Target, bacterial LL-diaminopimelate aminotransferase (possibly just one domain): MPQDYFDKVLKEYDERKTVLVEGLRSIDGVICSEPEGAFYVIAQLPVDDAEDFAKWLLTDFQDDGETVMIAPAAGFYSTPGMGQSQVRIAYVLKKESLERCVKLLKKALEQYKDRMCIIN

Starting minibinder, 72 residues: PDEVEEVLAGLSPEERRVARIFMRAILRRRGLEDGDDPPEDALVIVPVSYRERMREAAAVFRAEVERRLRAQ

The site centers on the target's E66–I70 strand, which pairs with the binder's own strand at positions 43–46. Binder helix 2 lies against target A54, K55 and L58 and reaches the acidic D49 and E51, while helix 3 meets the stretch from L58 to G65.

All structures here are computed, as is every verdict on whether binding goes up, goes down or holds. Each step mutates the parent, the best design so far, which is replaced only when a variant ranks higher.

## Step 1: I21->L/V46->L

Binder I21 touches target M69, and binder V46 rests against target T67, sharing a backbone hydrogen bond with it. Predicted affinity decreases, and the variant has no reliable binding mode. Both mutations remove β-branching, which strands favor, so position 46 is a plausible cause, though the two cannot be separated.

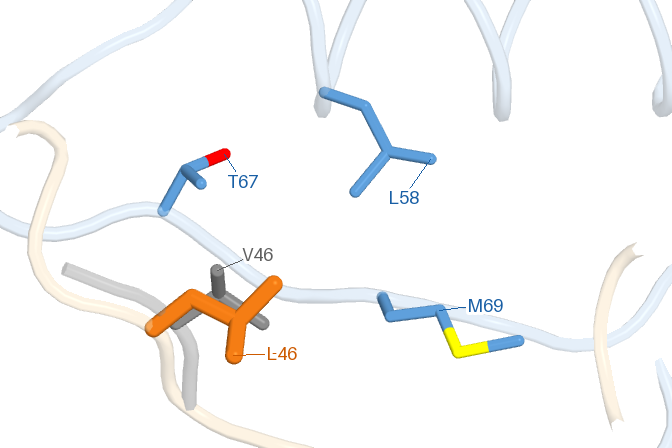
V46->L beside target L58, T67 and M69, with the old side chain gray, the new one orange and target residues blue. Only one of the repeated predictions is pictured each time, with dashes for its possible hydrogen bonds; the discussion ignores those that don't recur across predictions.

## Step 2: R51->V/R55->F

Binder R51 hydrogen-bonds to the target backbone from L58 to F61. Binder R55 bonds to the backbone of target T59 and forms a salt bridge with D60. The variant ranks lower and cannot be placed with confidence. Neither new side chain can donate a hydrogen bond, so losing both donors at once may leave this polar patch unsatisfied.

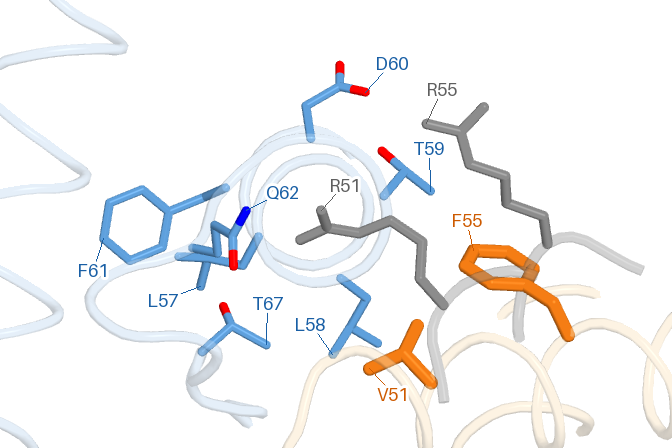
R51->V/R55->F near target L57–Q62 and T67.

## Step 3: F22->L/R30->M

Binder F22 lies across target A54, K55 and L58, and binder R30 pairs with target E51. This combination is predicted to bind worse, with no dependable pose. Leucine may cover the helix face less fully than a ring, and methionine cannot form the salt bridge. Either loss could be responsible.

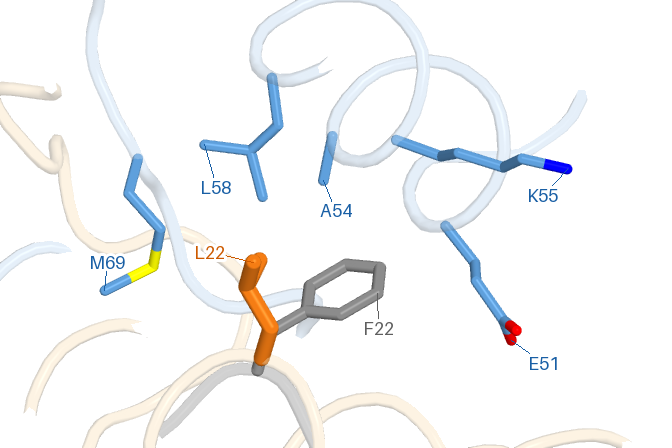
F22->L, overlaid on the parent's pose, with target E51, A54, K55, L58 and M69.

## Step 4: P39->D/R51->Q

Binder P39 is a loop residue with no lasting target contact, while binder R51 bonds to the target's L58–F61 backbone. Predicted affinity increases sharply, and this becomes the parent.

Q51 sits against target L58, T59 and D60 and hydrogen-bonds to the F61 backbone. D39 stays clear of the target, but nearby binder D36 gains a salt bridge to target R88, and binder D41 a backbone bond to A90. A compact amide may fit better than arginine, or the loop may settle differently without its proline.

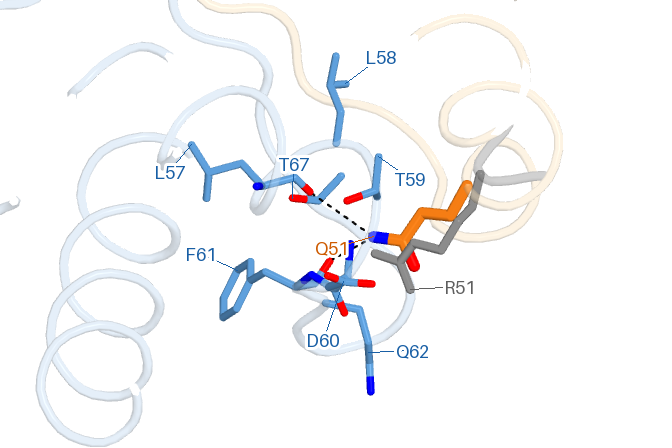
R51->Q among target L57–Q62 and T67.

## Step 5: A25->P/D39->Q

Binder A25 touches target A71 from within helix 2, and binder D39 has no regular partner. The pair is predicted to be strongly deleterious, and no clear binding mode emerges. Proline lacks the backbone NH that a helix needs, making it the likelier cause, although an indirect role for D39 remains possible.

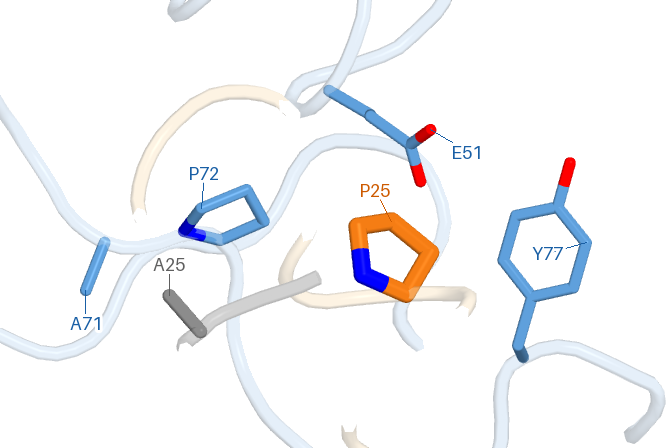
A25->P, superimposed on the parent's pose, near target E51, A71, P72 and Y77.

## Step 6: A25->R/R29->K

Binder A25 contacts target A71. Binder R29 forms salt bridges with target D49 and E51, touches P72 and A74, and bonds to the Q84 backbone. The variant ranks far lower, its placement uncertain. Arginine may be too large for position 25, and lysine keeps the charge at 29 but probably cannot serve as many partners as a guanidinium group.

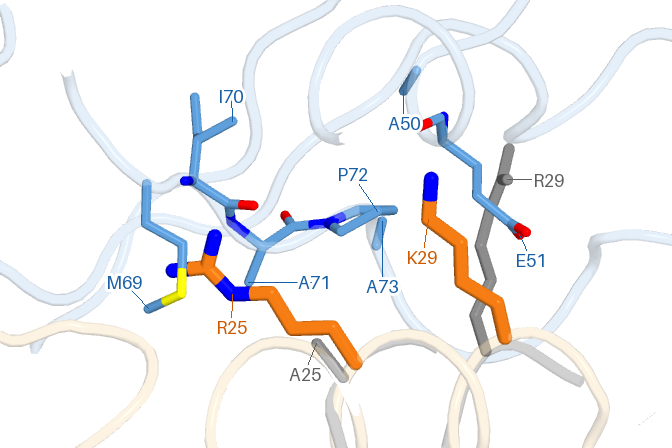
A25->R/R29->K, overlaid on the parent's pose, with target A50, E51 and M69–A73.

## Step 7: R29->Q/R55->Q

Both binder arginines meet target acids: R29 pairs with D49 and E51, and R55 with D60. Predicted affinity decreases steeply, and the complex is poorly defined. Glutamine can hydrogen-bond but cannot replace a salt bridge. This second large loss involving R29 suggests it matters, though R55 may contribute.

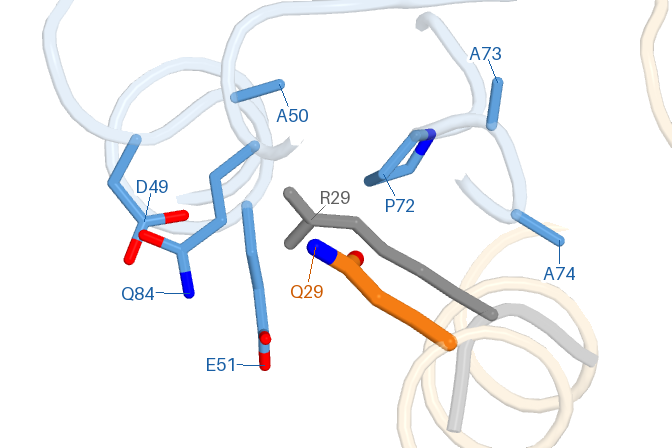
R29->Q near target D49, E51, P72 and Q84.

## Step 8: L43->F/V44->F

On the binder strand, L43 reaches target V68, I70, I89 and C101, while V44 touches target M69 and pairs with its backbone. The variant is predicted to bind better and takes over as parent.

F43 keeps the leucine's contacts and adds target L20, L98 and V102, whereas F44 has the same partner as the valine. Fuller occupation of the hydrophobic pocket at 43 is the likely benefit, even as binder D36 loses its salt bridge to target R88.

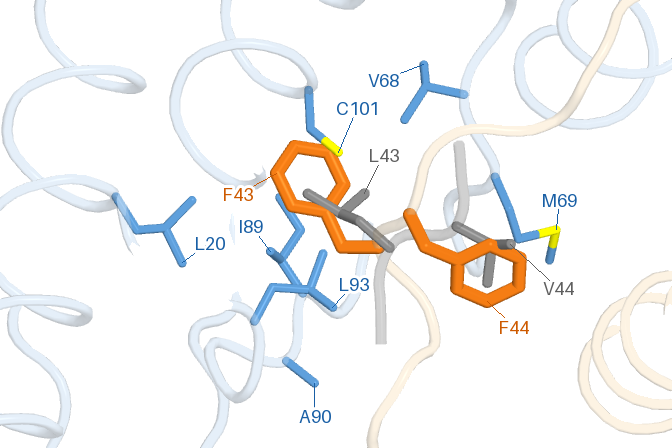
L43->F/V44->F with target L20, V68, M69, I89 and C101.

## Step 9: F22->K/R62->V

Binder F22 covers target A54, K55 and L58, and binder R62 sits close to the like-charged target K55. Predicted affinity decreases greatly, leaving no trustworthy pose. Removing R62 should ease repulsion, so the more plausible problem is K22, which puts a charge on a largely nonpolar patch beside that same lysine.

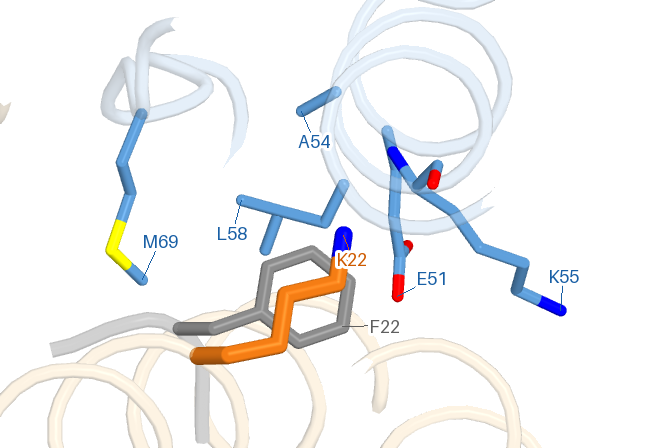
F22->K facing target E51, A54, K55, L58 and M69.

## Step 10: F44->M/R62->M

Binder F44 rests on target M69, and binder R62 is still near target K55. The pair is predicted to be neutral, so the parent stays.

M44 retains both the M69 contact and the backbone bond, and M62 only grazes target E51. Position 44 apparently needs no ring, and removing the charge at 62 brings no evident gain. That also points toward K22 as the trouble in step 9.

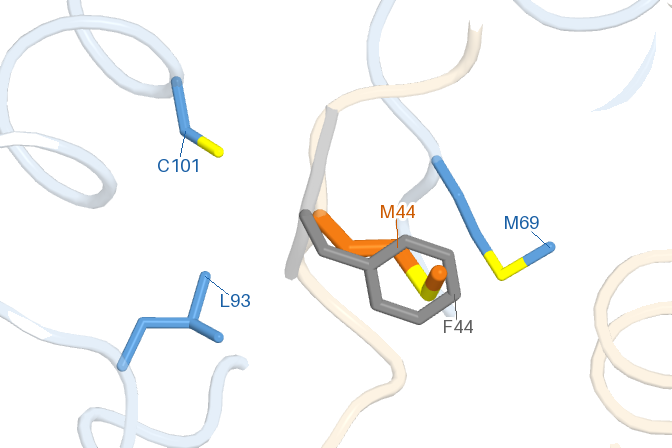
F44->M beside target M69, L93 and C101.

## Step 11: D36->V/R55->L

Binder D36 has no persistent contact in this parent, while binder R55 bonds to target T59 and D60. The variant ranks much lower.

V36 now touches target F76. L55 still meets T59 but loses the hydrogen bond and salt bridge. Binder R29 also loses contact with target P72 and Q84, so the cost could come from position 55 or from a loop shift that disturbs R29.

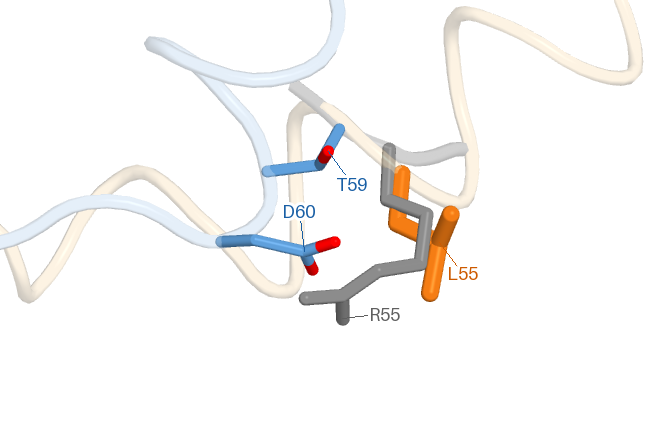
R55->L next to target T59 and D60.

## Step 12: D41->P/V48->A

Binder D41 now only brushes target A90. Binder V48 touches target Q62, G65 and E66, with a backbone bond to G65. The mutations are predicted to be beneficial, and both pass into the new parent.

P41 makes no steady contact, but its neighbor A42 gains a backbone bond to target A71. A48 gives up E66 and keeps Q62 and G65. Proline may hold the loop in a shape that extends the strand pairing, and alanine may suit the start of helix 3 better than valine.

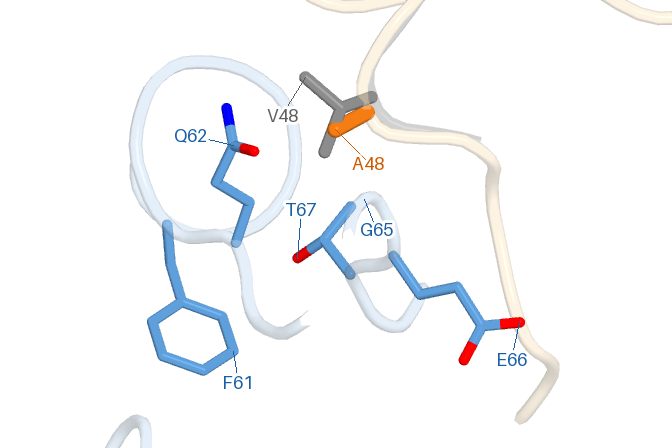
V48->A against target F61, Q62 and G65–T67.

## Step 13: I45->D/A58->L

Binder I45 lies against target E66 and R100, and binder A58 touches target K55. Predicted affinity is essentially unchanged, and the parent is kept.

D45 ends up near the like-charged E66, while the new leucine keeps the K55 contact. The contacts do not explain why this apparent repulsion is tolerated.

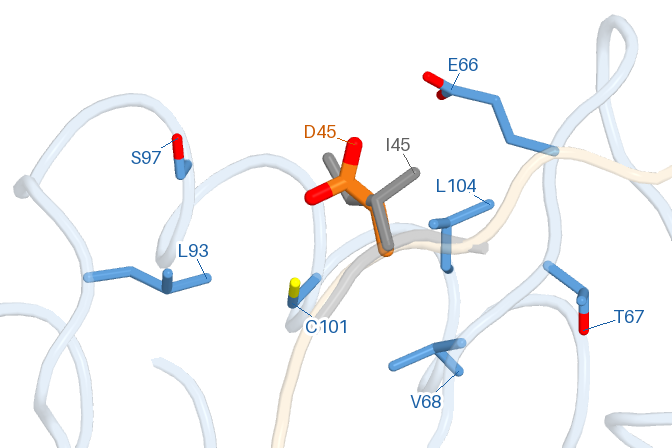
I45->D near target E66, T67, V68 and C101.

## Step 14: I26->N/R29->E

Binder I26 touches target E51 and P72, and binder R29 forms salt bridges with target D49 and E51. The variant is predicted to bind far worse.

N26 hardly reaches E51. E29 finds backbone hydrogen bonds at target A74 and G75 but places a negative charge beside two acids. Repulsion is a likely cause, possibly compounded by the loss of I26's nonpolar contact.

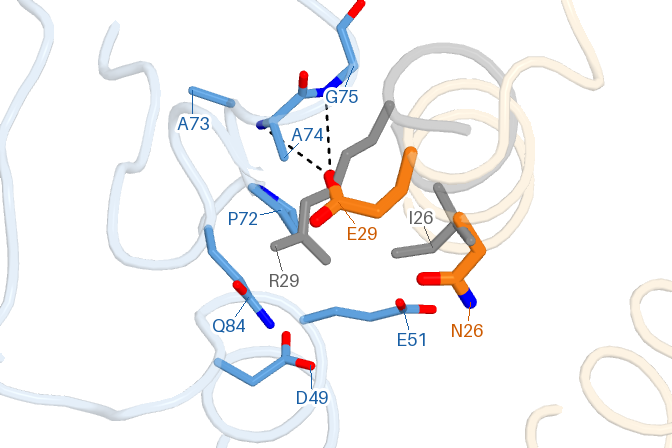
I26->N/R29->E with target D49, E51, P72–G75 and Q84.

## Step 15: A42->L/Q51->N

Binder A42 has its backbone bond to target A71. Binder Q51 bonds to the backbone of target L57 and F61 and touches L58–D60. The variant ranks about level with the parent and is not adopted.

L42 trades its backbone bond for contacts with target A71 and R88, and N51 bonds to the backbone of target L58 instead. A shorter amide seems able to do a similar job here.

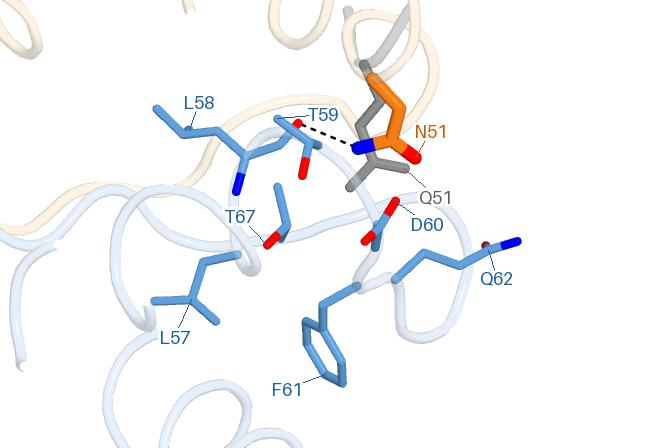
Q51->N among target L57–Q62 and T67.

## Step 16: R30->Y/R55->L

Binder R30 forms a salt bridge with target E51, and binder R55 bonds to target T59 and D60. The combination is predicted to be neutral, leaving the parent in place.

Y30 hydrogen-bonds to E51, and L55 keeps contact with T59. Neither salt bridge appears essential. This shifts suspicion to D36->V in step 11 and R29->Q in step 7, although the parents differ and Y30 could be offsetting a loss.

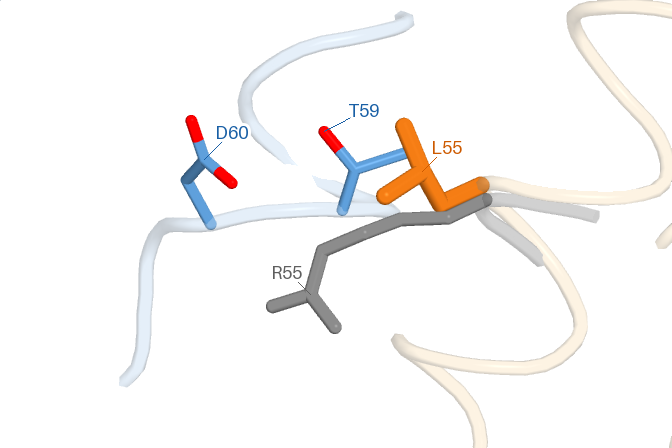
R55->L alongside target T59 and D60.

## The resulting design

The best design comes from step 12 and carries P39->D/D41->P/L43->F/V44->F/V48->A/R51->Q. It ranks far higher than the start, with a confidently modelled interface.

Final sequence: PDEVEEVLAGLSPEERRVARIFMRAILRRRGLEDGDDPDEPAFFIVPASYQERMREAAAVFRAEVERRLRAQ

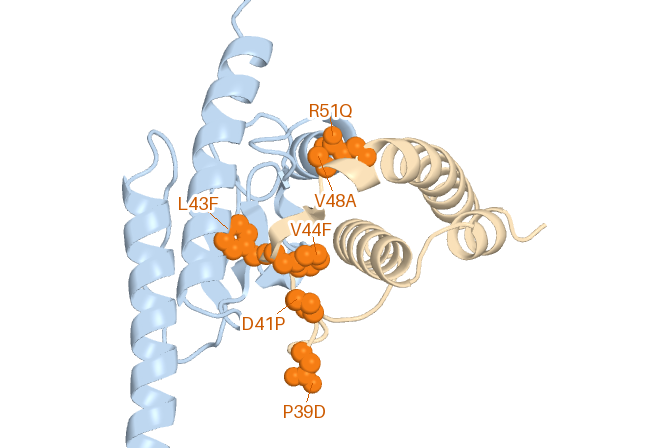
The final complex, with the target pale blue, the binder pale orange and the mutated side chains as orange spheres.

Since mutations came in pairs, individual roles are inferred. The predictions favor a binder strand whose backbone pairs with target T67 and M69, with a large hydrophobic residue, F43, in the pocket around target V68, I70, I89 and C101. Binder position 44 accepts phenylalanine or methionine against target M69, and V46 is best left β-branched.

On binder helix 2, they favor F22 over the target's A54–L58 face, a small residue at 25, a nonpolar one at 26, and R29 against target D49 and E51. Every variant replacing R29 ranks far lower, even with lysine. On helix 3, they favor alanine at 48 and an amide at 51 to hydrogen-bond with the target backbone around L57–F61.

Binder positions 30, 42, 45, 55, 58 and 62 look more forgiving. The changes to avoid, on these predictions, are a positive charge at 22, proline or bulk at 25, an acid at 29 and probably valine at 36.